Tuning a minibinder against a clostridial aldolase

The target was 7,8-dihydroneopterin aldolase from Clostridia.

Target sequence: MPFWEKVKEMDGRITLKGIKLYGFHGILPHERKKGQVFEIDVEVDLIWDKGIFRDTLENTVDYSQIYGAVVEVFNSKRYNLIEALACTLAERIIRDFPVKKVEVRVRKPNAPVGGQIDFAEVSAVMYGDLRDS

Starting binder: GEPNFMVQVAKDEDGDLVVLWDPAGRPYAVVEAPTLEEVLEKVRRALRDFPEEIIEVAEDVTRRVVREGKYNMVFNIEEVLRARR

The predicted pose of the binder on its target:
């Protein structure tokens, strides 16, 4: 008997790292007028049962659908704060996908913090209803 | 799903056109210009190391977005290319 036929559940993680989207989020005039590239990471924690070994999409969360949700939220309005964008993304993903936990990271380059930095990053974490199942 | 050879076309508040492309495994890039003709020239120059067929699809997507005014859409260039074949 192959070992995977004995496994009942498996903790899993899906990561979409480095999503790049052009947008006009922010409170500064140049952010609103000219825009910039934002980078977004999404990590979801989920449980796979032994149906995952059937090797079909119905046994997991389709990360192309996660990507689509990110684009929808990103383009739904202009956000003043990347904190609000990150929290809205996390809420959307936990609501629409059967996952235990989501972490969303949003980066904007060249944040004006009084010194040279590569980017500012905010992270939002939310837990779903499937956390204990 | 195949990750990234993605193109996005935006228009800023001054009316300048912005094209972002994000090819998997290579750095993303952005160009901007005030007219379609100028931005297409910049797109072609920036993508000069890609196959001509890819450059042509990126140009066609850019023309389509500007013609239709449907900014904010993100296009997977390989999917668009397959649909043309």
């Amino acid at each position: 008997m192959p070992f995977w036929e004995k496994v009942k559940e498996m903790d899993g993680r899906i990561t979409l790292k480095g999503i790049k989207l052009y947008g006009f989020h922010g409170i500064l005039p140049h952010e609103r007028k000219k825009g910039q590239v934002f980078e977004i990471d999404v990590e979801v924690d989920l449980i796979w049962d032994k149906g995952i070994f059937r090797d079909t999409l119905e046994n997991t969360v389709d990360y192309s659908q996660i990507y689509g949700a990110v684009v929808e939220v990103f383009n739904s309005k202009r956000y003043n704060l990347i904190e609000a964008l990150a929290c809205t993304l996390a809420e959307r993903i936990i609501r629409d996908f059967p996952v235990k936990k989501v972490e969303v990271r949003v980066r904007k380059p060249n944040a004006p913090v009084g010194g040279q930095i590569d980017f500012a990053e905010v992270s939002a974490v939310m837990y779903g209803d499937l956390r204990d199942s | 799903g195949e990750p990234n050879f993605m193109v996005q076309v935006a228009k800023d508040e001054d009316g300048d056109l912005v094209v972002l492309w994000d090819p998997a495994g290579r750095p993303y890039a952005v160009v901007e210009a005030p007219t379609l003709e100028e931005v297409l020239e910049k797109v072609r120059r920036a993508l000069r190391d890609f196959p001509e067929e890819i450059i042509e699809v990126a140009e066609d997507v850019t023309r389509r977005v500007v013609r239709e005014g449907k900014y904010n859409m993100v296009f997977n260039i390989e999917e668009v290319l397959r649909a043309r074949r």

Nothing was measured in a lab: every structure and outcome here came from a prediction model.

As far as binding went, the mutant combining Pro3→Asp, Asp12→Ser, Tyr28→Leu and Glu41→Arg was predicted to be far worse than the starting binder, which remained the current lead. Asp12, on the binder's first strand, had rested against the target's Phe24 and formed a salt bridge with its Lys34. Serine, short and uncharged, only grazed that Phe24. Binder loop residue 28 lost its hold on the target's Lys20 and Val37, and the pose changed. Positions 3 and 41 made no lasting contact before or after.

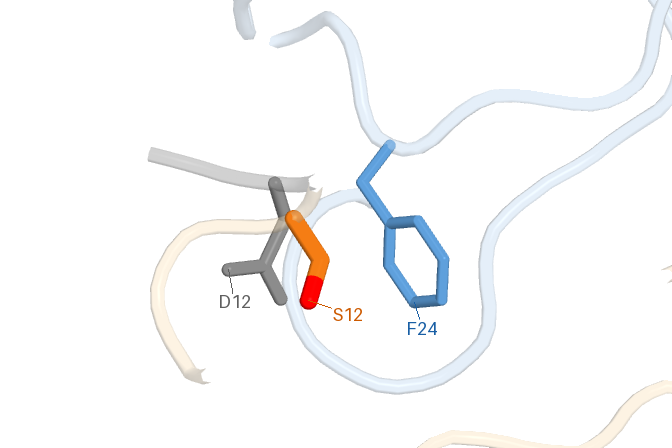
Asp12→Ser near the target's Phe24, with the old binder overlaid on the new pose, the old side chain gray, the new one orange and target residues blue. In every panel, a dashed line is a polar contact in that particular model; the description keeps to bonds found in a majority of the models.

A quick pass on Lys11→Phe, Asp14→Arg, Leu20→Phe and Asp22→Arg suggested a large loss of predicted binding, and the model could not place the mutant reliably. On the binder's second strand, Leu20 had lain against the target's Lys20, Leu21 and Tyr22, with Asp22 also touching that lysine. Both new arginines replaced acids near target lysines, so charge repulsion was a plausible cause.

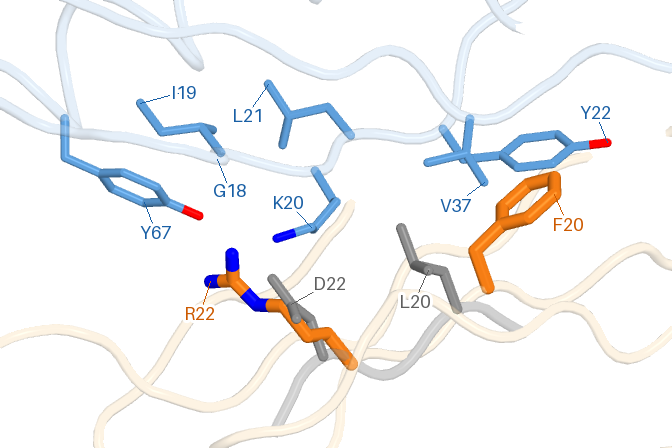
Leu20→Phe and Asp22→Arg overlaid on the lead's pose, near the target's Lys20, Leu21, Tyr22 and Val37.

With Gly1→Arg, Asp12→Gln, Asp14→Asn and Tyr28→Asp included, the binder was predicted to track the current lead closely, and the lead was kept. Gln12 traded the salt bridge for hydrogen bonds to the target's Tyr22 and the backbone of its Lys34. The binder's Asp16 also lost its bridge to that lysine, and positions 14 and 28 had no lasting contact. The new hydrogen bonds may have offset these losses.

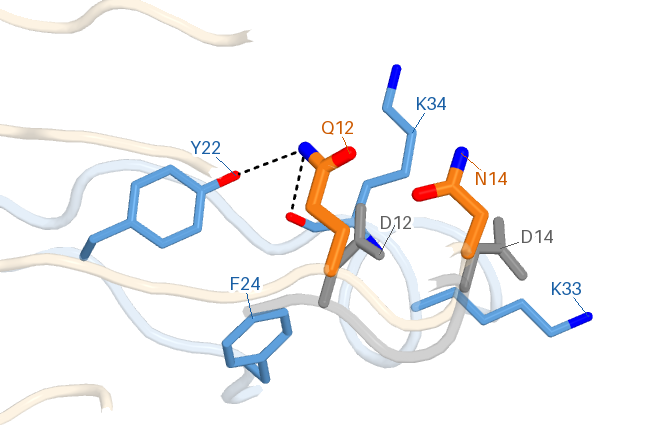
Asp12→Gln and Asp14→Asn beside the target's Tyr22, Phe24, Lys33 and Lys34.

Next to get a look were Lys11→Gln, Glu13→Gly, Val18→Ile and Ala58→Val, which improved predicted binding and were all carried forward in a new lead. Gly13, in the loop between the binder's first two strands, kept the backbone hydrogen bond to the target's Lys33. Its neighbor Asp14 now formed a salt bridge with the target's Lys34, perhaps because glycine let the loop settle differently. The binder's Ile18 lay against the target's Tyr22 as valine had, Ala10 slipped off the target's Phe24, and helical position 58 stayed out of contact. No single swap could be credited.

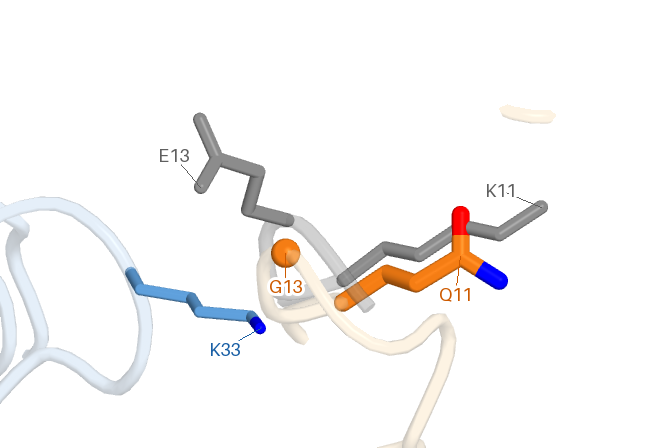
Glu13→Gly and Lys11→Gln with the target's Lys33.

In terms of predicted binding, Ala10→His, Gly13→Ala, Asp14→Asn and Asp22→Ser were highly detrimental. His10 reached the target's Tyr22 and Phe24, and Ala13 kept the backbone bond. But Asn14 gave up salt bridges to the target's Lys33 and Lys34, and Ser22 gave up one to its Lys20. Those lost charge pairs probably mattered. Asp14→Asn had been tolerated earlier, but in a binder where that aspartate had no bridge to lose.

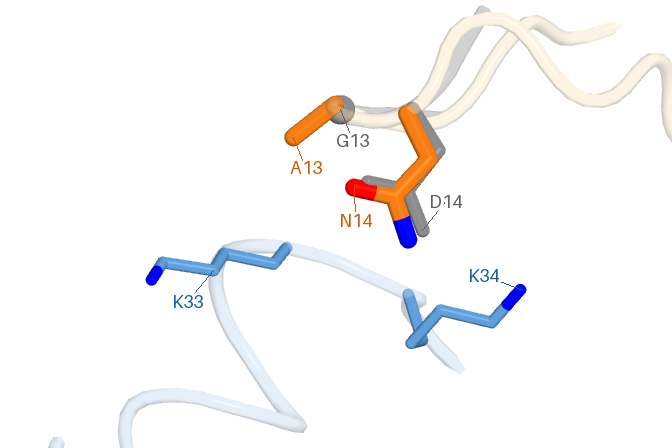
Asp14→Asn and Gly13→Ala beside the target's Lys33 and Lys34.

On a quick pass, Gln8→Val, Ala10→Arg, Gln11→Arg and Asp22→Glu seemed to hurt predicted binding badly, leaving no trustworthy pose. Gln8, on the binder's first strand, had leaned on the target's Tyr22 and hydrogen-bonded to its backbone, which a valine side chain cannot do. The arginines also added positive charge near a lysine-rich surface. Either could have contributed.

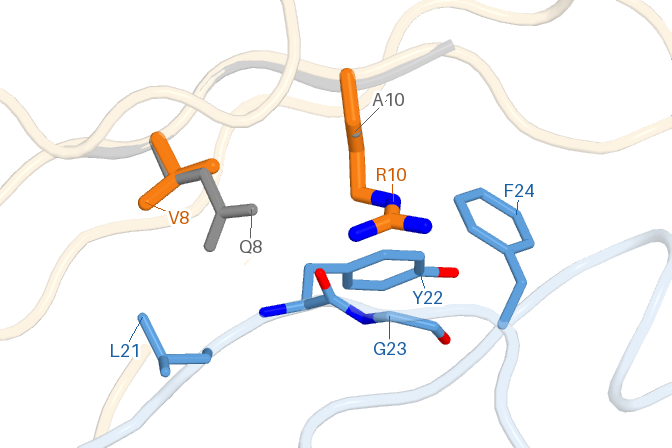
Ala10→Arg and Gln8→Val overlaid on the lead's pose, near the target's Leu21, Tyr22 and Phe24.

When it carried Gln11→Lys, Asp12→Ser, Ile18→Val and Tyr28→Phe, the binder was expected to fall far short of the current lead. The pose changed, and Ser12 touched the target's Phe24 but lacked the bridge to its Lys34. The other swapped residues made no lasting contact. Lys11 and Val18 merely restored starting residues, which pointed suspicion toward positions 12 and 28.

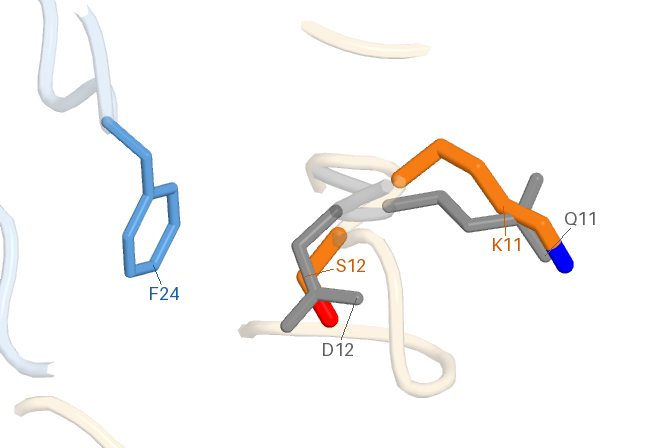
Asp12→Ser and Gln11→Lys near the target's Phe24, with the old binder overlaid on the new pose.

A look at Gln11→Arg, Ile18→Pro, Tyr28→Val and Asn72→Thr showed sharply impaired binding in the prediction, with no dependable placement. Proline lacks the backbone NH used in strand pairing, so it may have disrupted the binder's second strand where Ile18 met the target's Tyr22. The swaps also replaced the loop residues Tyr28 and Asn72, the latter hydrogen-bonded through its backbone to the target's Asn75.

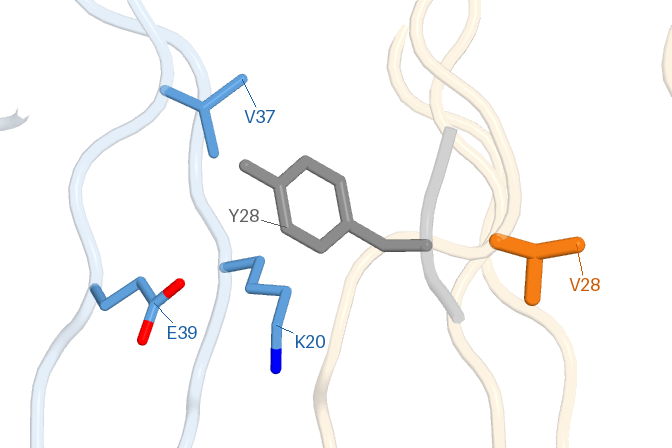
Tyr28→Val overlaid on the lead's pose, near the target's Lys20, Val37 and Glu39.

For binding, Gln11→Ala, Asp14→Leu, Ile18→Val and Leu20→Pro were computed to be very damaging. The model found no convincing complex. Leu14 could not pair with the target's Lys33 and Lys34 as aspartate had. Proline again landed in the second strand, this time replacing a leucine that sat on the target's Tyr22 and Val37, and probably distorted the sheet.

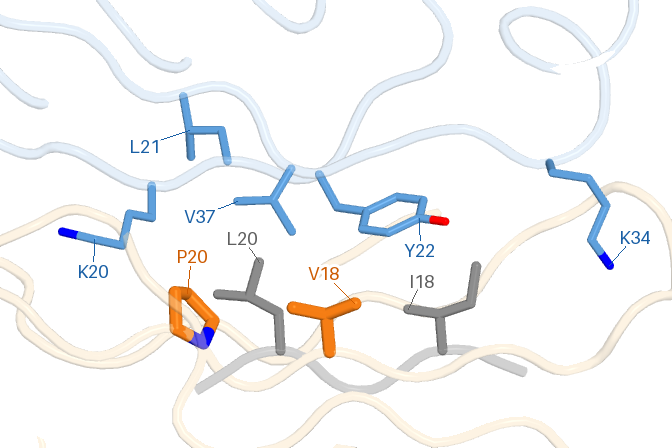
Leu20→Pro and Ile18→Val overlaid on the lead's pose, near the target's Tyr22, Lys34 and Val37.

A quick check of Gln11→Leu, Asp12→Arg, Ile18→Tyr and Asn72→Thr indicated weaker predicted binding. In an altered pose, Arg12 touched the target's Phe24 and bonded to the backbone of its Lys33, but the bridge to its Lys34 was gone. Tyr18 found no stable partner, while Leu11 met the target's Asn75 and Thr72 moved to its Val71. The new contacts apparently did not make up for the old arrangement.

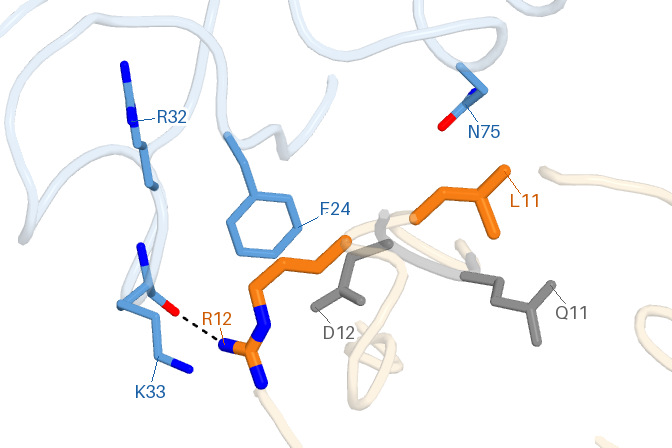
Asp12→Arg and Gln11→Leu near the target's Phe24, Lys33 and Asn75, with the old binder overlaid on the new pose.

With Ile18→Val, Leu20→Gln, Asp22→Lys and Val30→Ser in place, the binder was predicted to trail the current lead by a wide margin, and its position was uncertain. These swaps thinned the hydrophobic surface that the second and third strands offered the target's Tyr22. Lys22 also put a positive charge where aspartate had paired with the target's Lys20, a likely source of repulsion.

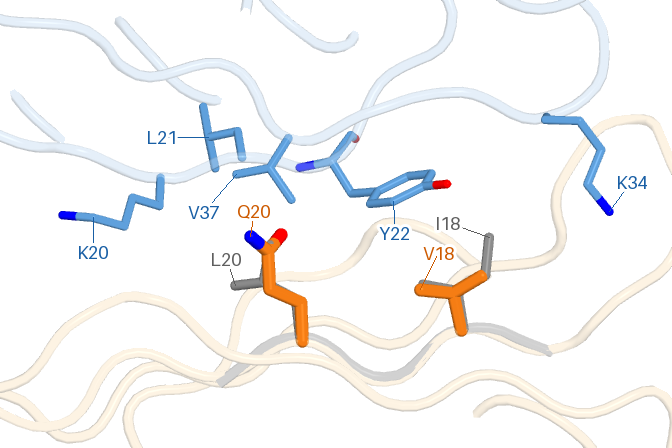
Leu20→Gln and Ile18→Val overlaid on the lead's pose, near the target's Lys20, Tyr22 and Val37.

Met6→Gln, Ala10→Glu, Tyr28→Lys and Asn72→Asp also got a look, and they greatly impaired predicted binding. No reliable pose emerged. Met6, on the first strand, had rested on the target's Tyr67, and polar glutamine was probably a poorer partner for that ring. Lys28 may have been repelled by the target's Lys20, though the swaps could not be separated.

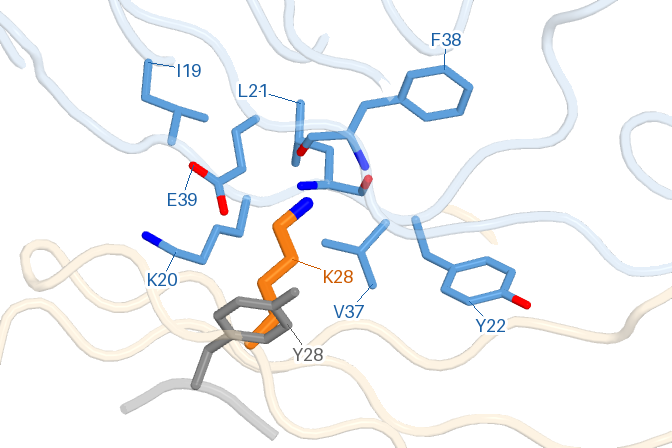
Tyr28→Lys overlaid on the lead's pose, near the target's Lys20, Val37 and Glu39.

Where binding was concerned, Ala10→Glu, Leu20→Tyr, Val30→Phe and Glu32→Lys were predicted to be a major setback, without a credible pose. Glu32, on the binder's third strand, had formed a salt bridge with the target's Lys34, so lysine there set like charges together. Larger side chains at 10, 20 and 30 may also have crowded the target's Tyr22.

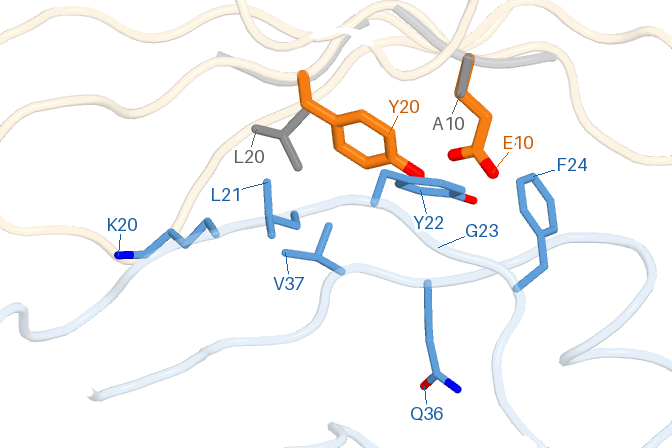
Leu20→Tyr and Ala10→Glu overlaid on the lead's pose, near the target's Tyr22, Phe24 and Val37.

A quick pass on Pro3→Ser, Trp21→Leu, Ala24→Pro and Arg64→Glu suggested they helped predicted binding, and this mutant became the current lead. None of these positions held a contact with the target before or after: 3 and 24 lay in loops, 21 in the second strand and 64 in a helix. Elsewhere, the binder's Ala10 returned to the target's Phe24, while its Asp22 lost the salt bridge to the target's Lys20 but still touched it. The contacts did not explain the gain.

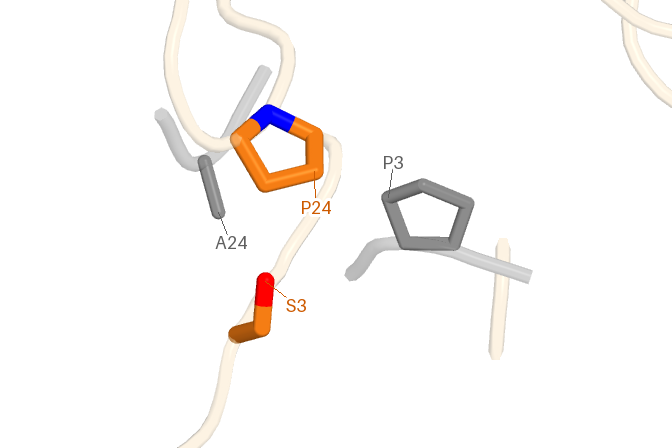
Pro3→Ser and Ala24→Pro with the old binder overlaid on the new pose and no target residue close enough to draw.

Once Gln8→Glu, Ile18→Val, Asp22→Gly and Asn72→Pro were included, the binder was expected to perform far below the current lead, and the model could not settle on a pose. Glutamate lacks the amide NH2 with which Gln8 probably bonded to the backbone of the target's Tyr22. Gly22 had no side chain to offer the target's Lys20, and Pro72 may have disturbed the loop's backbone bond to its Asn75.

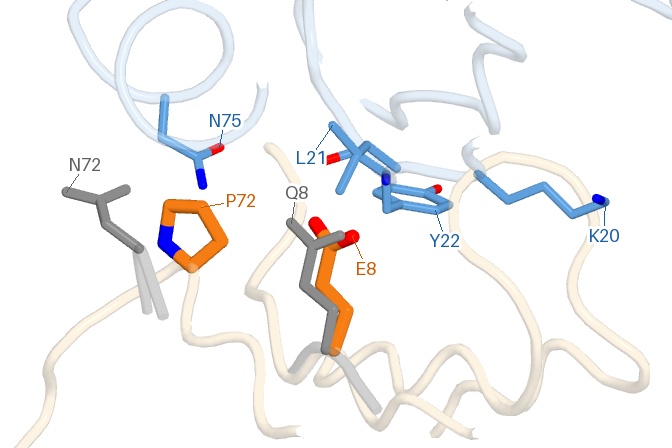
Gln8→Glu and Asn72→Pro overlaid on the lead's pose, near the target's Tyr22 and Asn75.

Another look went to Ala10→Tyr, Ile18→Gln, Leu20→Phe and Asp22→Gln, which weakened predicted binding severely. Yet the contacts looked richer. Tyr10 hydrogen-bonded to the target's Asn75 and the backbone of its Tyr22, and Phe20 spread across its Lys20, Leu21, Tyr22 and Val37. Both glutamines made hydrogen bonds too. The contacts left the loss unexplained, a reminder that touching more of a target need not mean fitting it better.

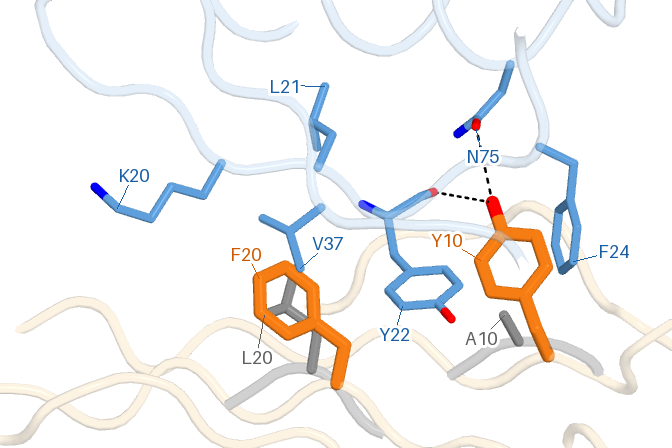
Leu20→Phe and Ala10→Tyr among the target's Lys20, Leu21, Tyr22, Phe24, Val37 and Asn75.

As for binding the target, Asp12→Glu, Tyr28→Phe, Glu32→Gln and Asn72→Val were predicted to be strongly detrimental. The longer Glu12 kept its charge but paired with the target's Arg78 instead of its Lys34, and Gln32 lost its bridge to that lysine. Phe28 retained the tyrosine's contacts, while Val72 left the target's Asn75 for its Val71. The binder's Gly13 and Asp14 also lost their bonds to the target's Lys33, and Met6 left its Tyr67. Loosening the grip on the lysine pair probably contributed.

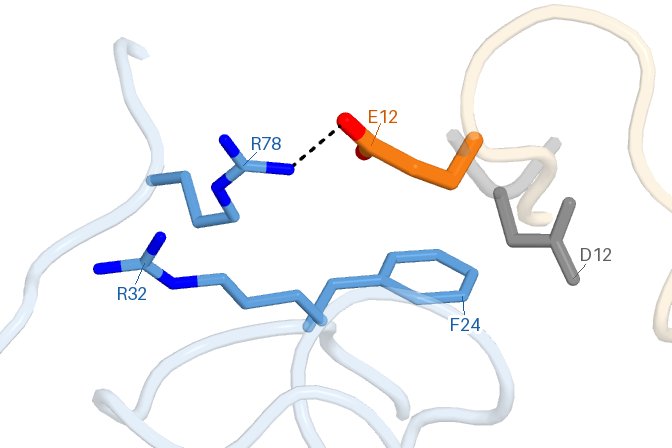
Asp12→Glu near the target's Phe24, Arg32 and Arg78, with the old binder overlaid on the new pose.

The best design overall carried Lys11→Gln, Glu13→Gly, Val18→Ile and Ala58→Val together with Pro3→Ser, Trp21→Leu, Ala24→Pro and Arg64→Glu. It was predicted to bind far better than the start, with a confidently modelled interface.

Final binder: GESNFMVQVAQDGDGDLIVLLDPPGRPYAVVEAPTLEEVLEKVRRALRDFPEEIIEVVEDVTREVVREGKYNMVFNIEEVLRARR

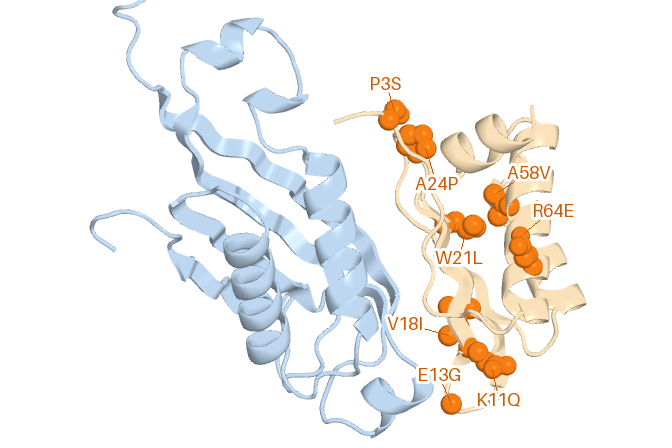
The whole final complex, with the target pale blue, the binder pale orange and side chains that differ from the start as orange spheres.

Because swaps always came in groups, the lessons for single positions were inferences. The predictions favored acids around the target's Lys33 and Lys34, supplied by the binder's Asp12, Asp14, Asp16 and Glu32, with Gly13 bonding backbone to backbone with that Lys33. Glutamine at 12 was tolerated in one mutant. The binder's Asp22 suited the target's Lys20, and every mutant replacing it fared far worse.

Around the target's Leu21, Tyr22 and Phe24, the predictions favored a binder with a small Ala10, aliphatic Ile18, Leu20 and Val30, and Gln8 for a hydrogen bond to the target's backbone. At the edges, Met6 met the target's Tyr67, Asn72 its Asn75 and Val74 its Val71. The binder's Tyr28 covered the target's Lys20 and Val37, although one mutant held level without it. The predictions argued against positive charges facing the target's lysines, prolines in the binder's second strand, and bulkier or more polar side chains at binder positions 10 and 20.